# Tuning an antibody against a cyanobacterial ADP-ribose pyrophosphatase

The target is a cyanobacterial protein annotated as an ADP-ribose pyrophosphatase, possibly just one domain of it. The site is mostly β-strand, mixing charged side chains with hydrophobic patches, and the binder is an antibody Fv. Every structure and binding outcome here comes from computation, with no experiment behind it.

Target sequence: MTNTIALSKSLPIVQWEKFFDQFSGDNRGRHIAIEIIDSELGDQELIKNAPLLAMIYDRPDKGNSLAIEVGKDQMNYAHTVDSPTEISTAQNASGDIVAIWIADAAGRKTLVKLEA

Starting antibody: VH: QVQLVQSGAEVKKPGSSVKVSCKASGGNFRRHYISWVRQAPGQGLEWMGWILPSYDKTNYAQKFQGRVIITADESSNTAYMELNSLKSEDTAVYYCAKPLNGYVVYNGKGYLGAVDIWGQGTMVTVSS VL: DIVLTQTPLSLPVSLGDQASISCRSSQSLELEFLNDLQHWYLQKPGQSPKLLIYKVSNRASGVPDRFSGSGSGTDFTLKISRVEAEDLGVYFCSQAVFSNLSTFGAGTKLELK

Predicted starting complex, target first:
């Protein structure tokens, strides 16, 4: 499966909670990788290949964060991006989301890559 | 940007209890666990337990099971560690710490994240 | 229970030396979809521990590139390519595992000869 990008778009903040609720339901079980892009330390692979459980945006009255949960069987891992400021998606020609890019208030970037 | 500020030093008698607070600023308190680690004078680091407020879950090291109570107050972004039935061996610096990037729940237990943000430590002295 | 064994427990050095610290786990730290959950901390006298290396080989923010970590499974190594005075202190190997009695090694004191 190639992850050739055909369309990238920024998600309006007001859409984040609904988008991720729908995205989590549609994509549960898809394997993902998570990388952290840091200007000092470069690209760091956090999760190599794991099945997605959910991506959950907590609106500002609940702490303003995006949680990325992965897991299989009896093991779950949650990574939290605090204070996200910009979220973008990348789609292939079929309209499938193949990447999600998250910038945060600390200037770090988190890349979620999705596989077939 | 995240900071953990702990309550001040305490002197306690054997048999009593101590409750150390750890106030977090920055980040989403509900989404990060708070871990408690202690260090006796001249000794190494000893994990005591953690709390994850979003799932109302705690996990205690077996050595402290039955003596330690870890709680959190989301309205004040504060975690607490209470250690009961104090003995002289409990004389130590008590630290709270928060993970760098995330955590794991394995079969309802455990954690995966390295702790990066540490409180300044709270010295608890247990003497008669 | 997982036991972390650090060697050596004391490591006398001269400034500018290379230093190497070993951590051995009684059980493999490999996980199906994560890097090994092995970390390194430095504690200087009177200070809280500071994270140096997480998940075997990733340097924490602000940690100089003279620090490197390596290993897999049960055997892990921290190296300092050129020891500086600010590197002196006690180094702790750690692991993050569920329901464990010991999450830290005993420590290695890096000190001047």
């Amino acid at each position: 499966m190639t992850n050739t990008i055909a369309l990238s778009k920024s998600l309006p903040i007001v859409q984040w909670e609904k988008f991720f609720d729908q995205f989590s339901g549609d994509n549960r079980g898809r394997h993902i990788a998570i990388e952290i892009i840091d200007s000092e330390l470069g690209d760091q692979e956090l999760i190599k290949n794991a099945p997605l459980l959910a991506m959950i945006y907590d609106r500002p009255d609940k702490g303003n964060s995006l949680a990325i949960e992965v897991g299989k069987d009896q093991m779950n891992y949650a990574h939290t991006v605090d204070s996200p400021t910009e979220i973008s998606t990348a789609q292939n020609a079929s309209g499938d989301i193949v990447a999600i890019w998250i910038a945060d208030a600390a200037g770090r970037k988190t890349l979620v890559k999705l596989e077939a | 940007q995240v900071q953990l500020v702990q309550s001040g030093a305490e002197v306690k008698k054997p048999g009593s209890s101590v409750k150390v607070s750890c106030k977090a600023s920055g980040g989403n308190f509900r989404r990060h666990y708070i871990s408690w680690v202690r260090q006796a004078p001249g000794q190494g680091l000893e994990w005591m337990g953690w709390i994850l407020p979003s799932y109302d879950k705690t996990n205690y090291a077996q050595k402290f099971q039955g003596r330690v109570i870890i709680t959190a107050d989301e309205s004040s972004n504060t975690a607490y560690m209470e250690l009961n039935s104090l003995k002289s061996e409990d004389t130590a610096v008590y630290y709270c710490a928060k993970p760098l990037n995330g955590y794991v729940v394995y079969n309802g237990k455990g954690y995966l994240g390295a702790v990066d943000i540490w409180g300044q430590g709270t010295m608890v002295t247990v003497s008669s | 229970d997982i036991v972390l064994t650090q060697t050596p427990l004391s490591l006398p050095v001269s400034l500018g030396d290379q230093a190497s610290i070993s951590c051995r786990s009684s059980q493999s730290l490999e996980l199906e979809f994560l890097n090994d959950l092995q970390h390194w901390y430095l504690q200087k006298p009177g200070q809280s521990p500071k994270l140096l290396i997480y998940k075997v080989s990733n340097r924490a923010s602000g940690v100089p590139d003279r620090f490197s970590g390596s290993g897999s499974g049960t055997d892990f190594t921290l190296k300092i390519s050129r020891v500086e005075a600010e590197d002196l202190g006690v180094y702790f190997c750690s692991q993050a595992v569920f329901s464990n009695l010991s999450t830290f090694g005993a420590g290695t004191k890096l000190e001047l000869k």

Residues are numbered sequentially along each chain, not by an antibody scheme. Antibody residues are called heavy or light, and each trial is built on the current lead and compared with it.

## The heavy loops and the target's strands

Is predicted binding preserved, improved or reduced following heavy N28S with light L31F and N58L? Preserved, so the starting design remains the current lead. Heavy N28, in CDR1, hydrogen-bonds to target D58, S65 and the backbone of K62, while the shorter serine only grazes target G63. Light L58 settles against target Q44, and light F31 brushes target N76. A loss and a gain may be cancelling.

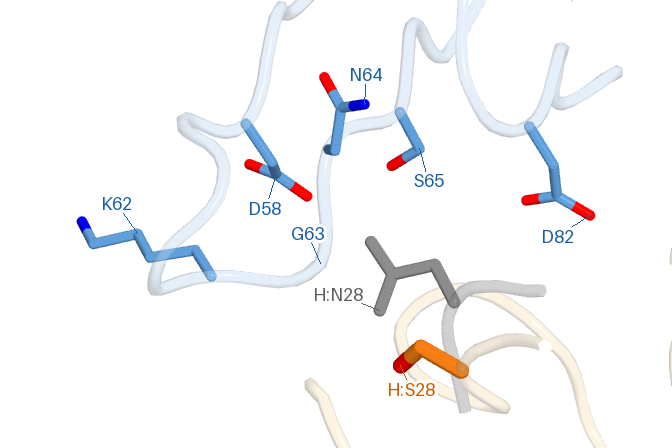
Heavy N28S near target D58, K62, G63 and S65, with the old side chain gray, the new one orange and target residues blue. Dashes in these pictures mark polar contacts in a single prediction; the text follows the consensus of the predictions, so the two can differ.

Does heavy N101G make the antibody less effective in the model? Yes, and it is dropped. This CDR3 asparagine rests on target H79 and bonds to it through the backbone. The glycine variant yields no reliable pose, so the cause is unclear.

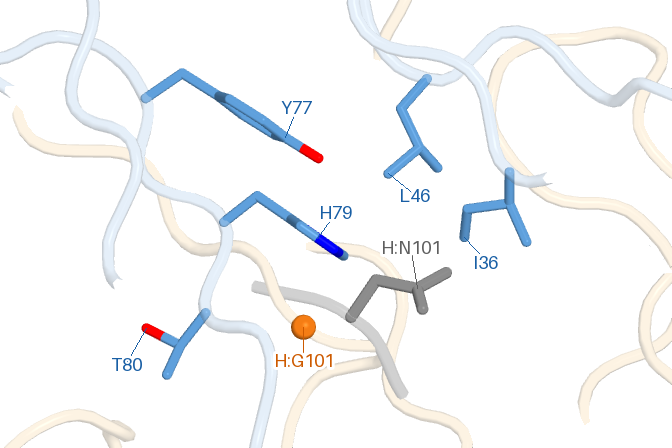
Heavy N101G near target Y77, H79 and T80.

Which way does predicted affinity move with heavy N28R, R31H and G102I? Sharply downward, and the set is discarded. There is no trustworthy structure to inspect. Histidine is shorter than arginine and mostly neutral, so it probably cannot replace the salt bridges from heavy R31 to target D58 and E69. Still, the change at heavy N28 or added bulk beside target A78 and H79 could also be responsible.

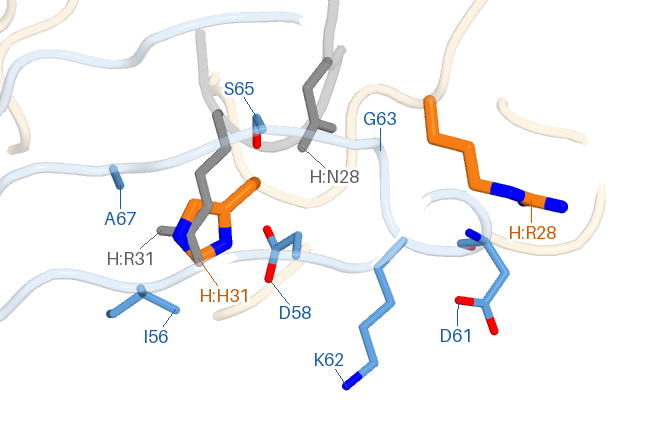
Heavy R31H and N28R near target D58, K62, S65 and A67.

Is modelled binding preserved, improved or reduced by heavy G102R and L112V with light Y54H? Reduced, leaving the current lead in place. Heavy G102 lies close to target A78 and H79, light framework residue Y54 hydrogen-bonds to target Q44, and heavy L112 has no steady contact. The new pose is too uncertain to assign blame.

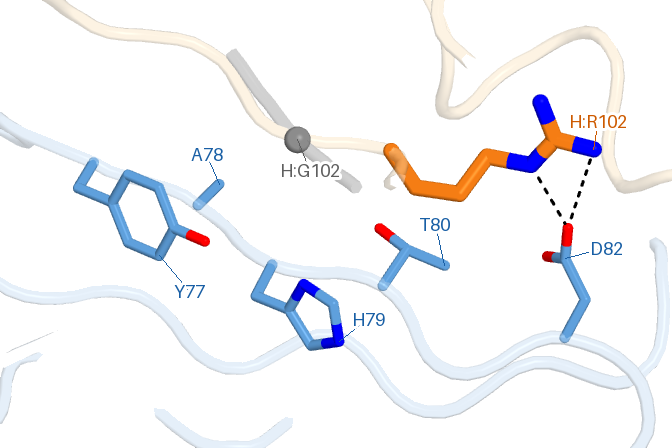
Heavy G102R near target Y77, A78, H79 and T80.

## The light loops around target A50 and Q44

Do light F33W, N35G and N58L weaken predicted binding? No, they strengthen it greatly, and this becomes the current lead. In light CDR1, F33 rests only on target A50. Tryptophan spreads across target I47, A50, P51, G71, K72 and N76, and its backbone bonds to that of target K48. Light G35 gives up faint contacts, while light L58 in CDR2 leans on target Q44. The broader ring is an appealing explanation, though the substitutions arrive together.

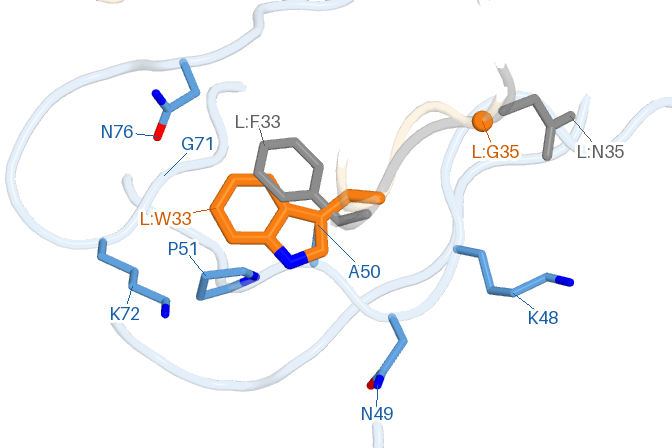
Light F33W and N35G near target K48, A50, P51 and K72.

Where does computed affinity go with light W33F, L34V and L58N? Far downward, so the current lead stands. Phenylalanine loses target I47, G71 and the K48 backbone bond, and light N58 hardly reaches target Q44. Light V34 keeps leucine's contacts with target I47 and Y77, which makes the two reversions the likelier cause.

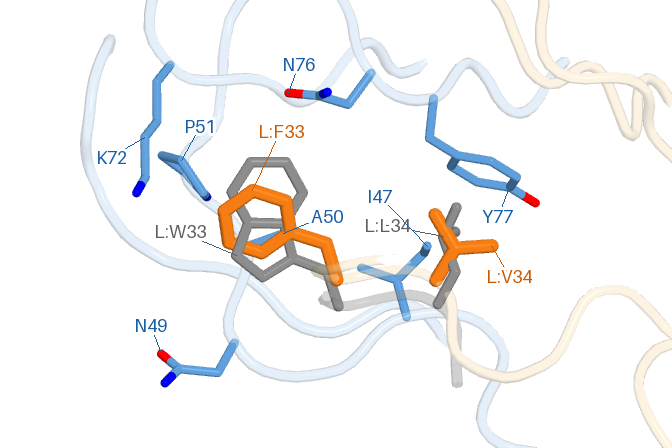
Light W33F and L34V near target I47, A50, P51 and Y77.

## Around the edges of the interface

Is predicted binding preserved, improved or reduced following heavy S54L? Improved, and it joins the current lead. Neither residue at this CDR2 position steadily touches the target. Elsewhere, heavy N107 now meets target Q74 and light L31 meets target M75, so the effect may be indirect.

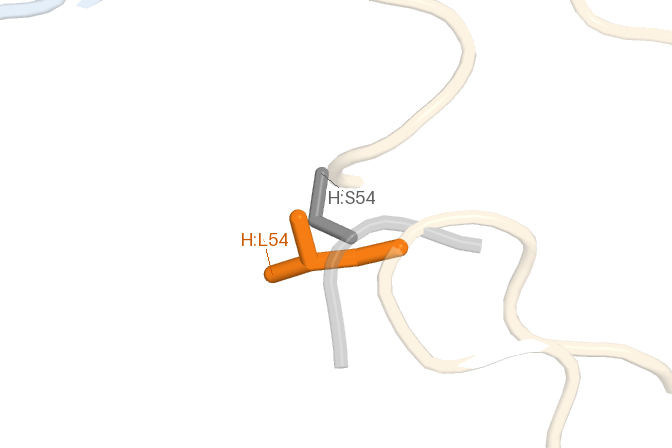
Heavy S54L, with no target residue close enough to draw.

Does light L34V alone make the antibody less effective? No, it is predicted to be about equally effective, and leucine stays. Both side chains sit against target I47 and Y77, suggesting that this hydrophobic patch accepts either size.

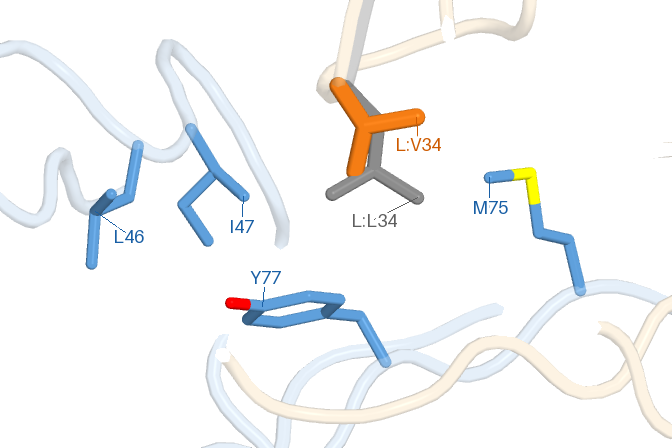
Light L34V near target I47 and Y77.

Which direction does predicted affinity take with heavy G27N? Downward, so glycine is retained. Where glycine just skims target D82, asparagine hydrogen-bonds to target S83 and the G63 backbone. But neighbouring heavy N28 shifts its contacts at target D82 and loses its bonds to target D58 and K62. The new bonds apparently cost more than they bring.

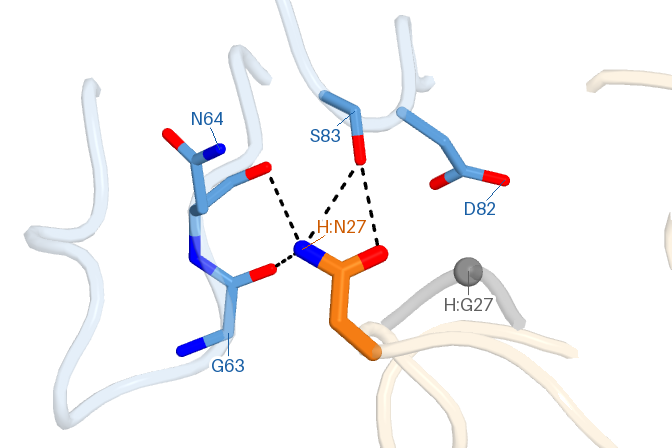
Heavy G27N near target G63, D82 and S83.

Is modelled binding preserved, improved or reduced with heavy R30H and L100R plus light L31R? Preserved, and none is adopted. Heavy H30 loses a faint touch on target K62, light R31 leaves target M75, and heavy R100 puts positive charge near target R108. Heavy CDR3 also loses backbone bonds to target Q74 and N76. The contacts do not explain why this costs so little.

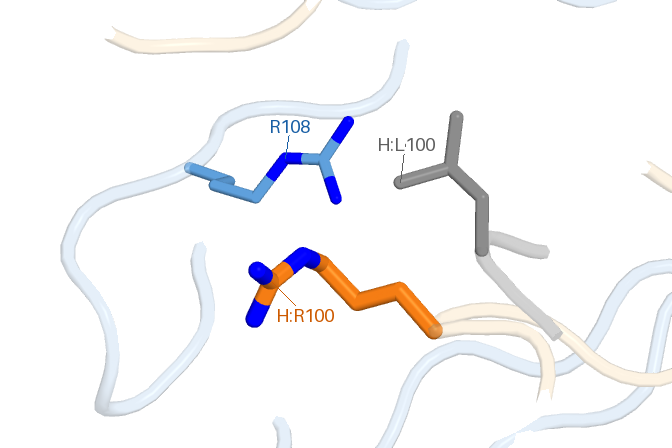
Heavy L100R near target R108.

Do heavy N28A and light L31F and K55R weaken predicted binding? Yes, and they are set aside. Alanine cannot make the side-chain bonds of heavy N28 and keeps only the backbone bond to target D82. Light F31 loses target M75. Light R55 holds the backbone of target L46 but not E45, where lysine holds both, and light W33 loses its bond to target K48. Any of these could contribute.

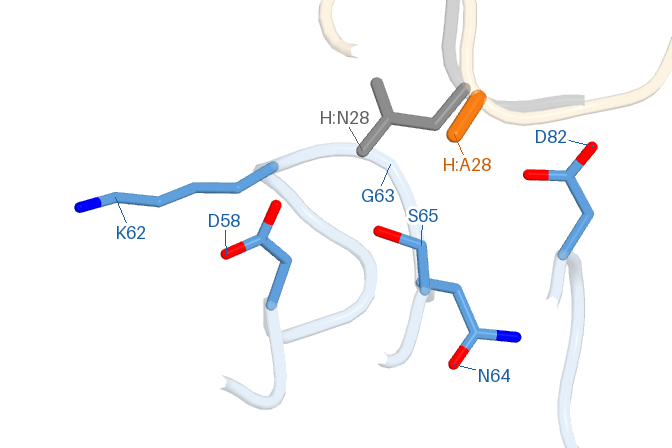
Heavy N28A near target D58, K62, S65 and D82.

## Heavy CDR3 and its surroundings

Which way does computed affinity move with heavy G102R alone? Downward, so glycine stays. Arginine merely grazes target Y77 through T80, little more than glycine does, and light L31 slips off target M75. Every variant with a large residue here fares worse, suggesting limited room or a need for glycine's flexibility.

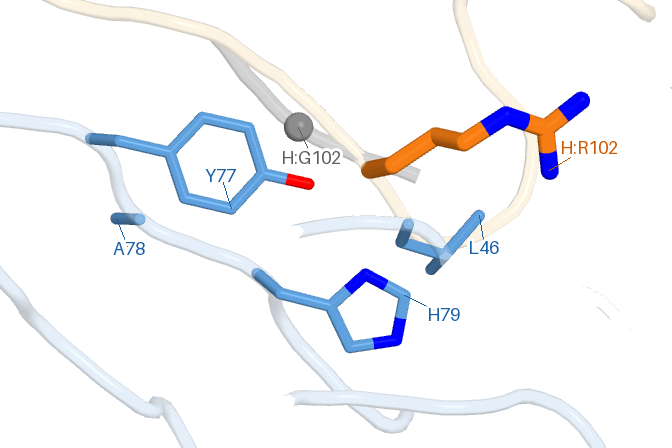
Heavy G102R near target Y77, A78 and H79.

Is predicted binding preserved, improved or reduced following heavy N101G and Y106F with light W33F? Preserved, and the current lead is unchanged. Heavy G101 gives up bonds to target T80 and R108, heavy F106 leaves target M75, and CDR3 loses backbone bonds to target N76 and A78. Light F33 loses target G71 and K48. A new salt bridge from light E32 to target K72 may compensate. Tryptophan is evidently not essential in every combination.

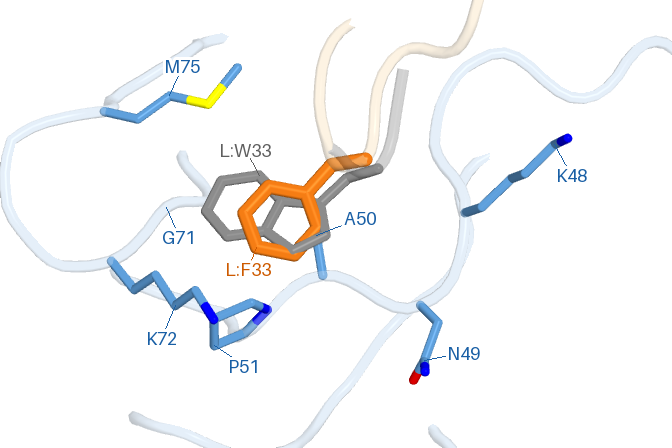
Light W33F near target K48, A50, P51 and K72.

Do heavy N28Y, N101R and V105T make the antibody less effective in the model? Yes, and they are not kept. Heavy Y28 lies against target K62 and G63 without asparagine's hydrogen bonds. Heavy R101 replaces a bond to target R108 with a likely charge repulsion. Heavy T105 keeps the backbone bond to target N76, so the other two look more suspect.

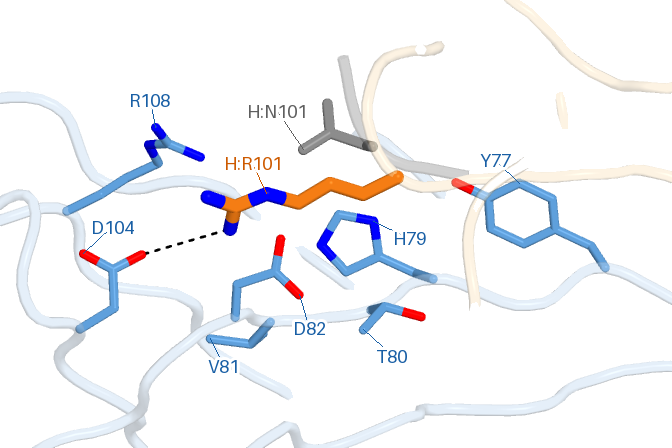
Heavy N101R near target H79, T80 and R108.

Where does predicted affinity go with heavy N101S, Y103R and Y106W? Downward, so the current lead holds. Heavy R103 keeps tyrosine's contacts with target A78 and adds a salt bridge to target E69. However, heavy S101 bonds to target H79 instead of T80 and R108, and heavy W106 loses target M75. The added charge pair does not appear to offset these losses.

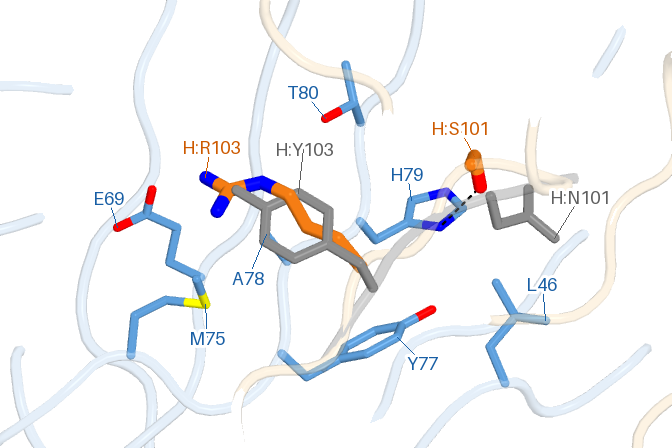
Heavy N101S and Y103R near target E69, A78 and H79.

Is modelled binding preserved, improved or reduced with heavy Y33I and N101G plus light V97G? Improved, making this the current lead. Heavy G101 keeps only a backbone bond to target H79, and the other two positions have no steady contact before or after. The contacts do not account for the gain. Since heavy N101G alone is predicted to hurt the starting design, its effect probably depends on the surrounding residues.

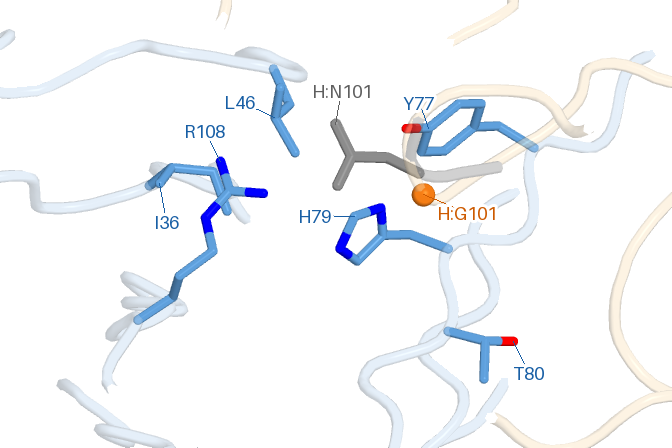
Heavy N101G near target H79, T80 and R108.

Does heavy L112P weaken predicted binding? No, it stays about the same, and leucine is retained. Neither residue steadily contacts the target, and although light L31 regains target M75, that brings no clear benefit.

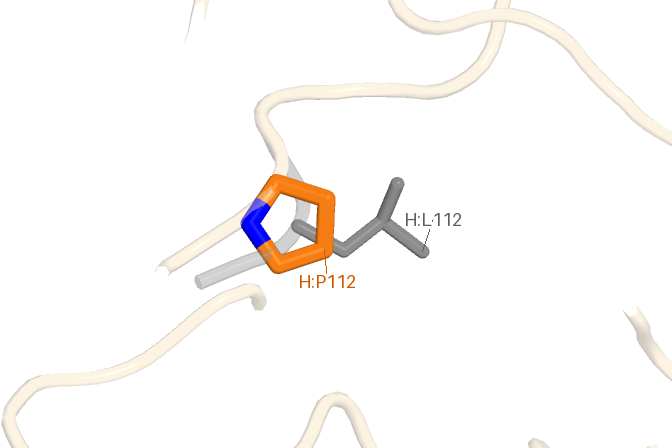
Heavy L112P, with no target residue close enough to draw.

## What this target wants

The best design carries heavy Y33I, S54L and N101G with light F33W, N35G, N58L and V97G. Its modelled interface is confident, and it is predicted to bind far better than the start.

Final antibody: VH: QVQLVQSGAEVKKPGSSVKVSCKASGGNFRRHIISWVRQAPGQGLEWMGWILPLYDKTNYAQKFQGRVIITADESSNTAYMELNSLKSEDTAVYYCAKPLGGYVVYNGKGYLGAVDIWGQGTMVTVSS VL: DIVLTQTPLSLPVSLGDQASISCRSSQSLELEWLGDLQHWYLQKPGQSPKLLIYKVSLRASGVPDRFSGSGSGTDFTLKISRVEAEDLGVYFCSQAGFSNLSTFGAGTKLELK

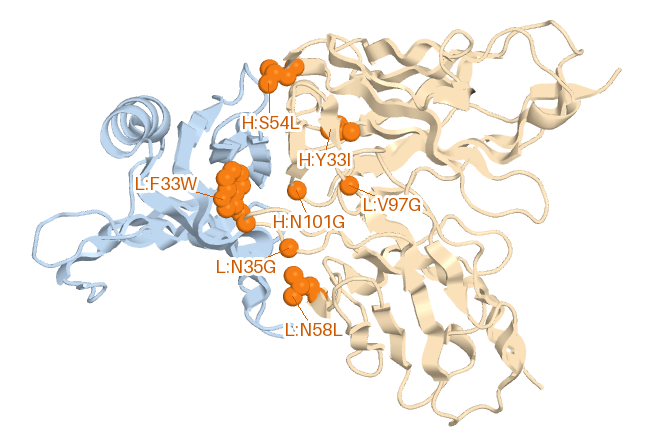
The final complex, with the target pale blue, the antibody pale orange and side chains that differ from the start as orange spheres.

In heavy CDR1, the predictions favor a compact hydrogen-bonding residue at 28 for target D58 and S65, with glycine before it. They retain arginine at heavy 31 for target D58 and E69, and histidine at heavy 32 for target D82. Heavy CDR3 pairs its backbone with target Q74, N76 and A78, with glycine preferred at heavy 102 and tyrosine at heavy 106 resting on target M75.

On the light chain, they favor a broad aromatic at 33 over target A50 and P51, and leucine or valine at 34 against target I47 and Y77. Light L58 and Y54 meet target Q44, light K55 bonds to the backbone of target E45 and L46, and light E32 pairs with target K72. Substitutions without direct contact, such as heavy S54L, can also help.

The predictions argue against bulk at heavy 102 and against new contacts that disrupt the bonds of heavy N28. Positive charge near target R108 shows no benefit, and glycine at heavy 101 is favored only in combination with other changes.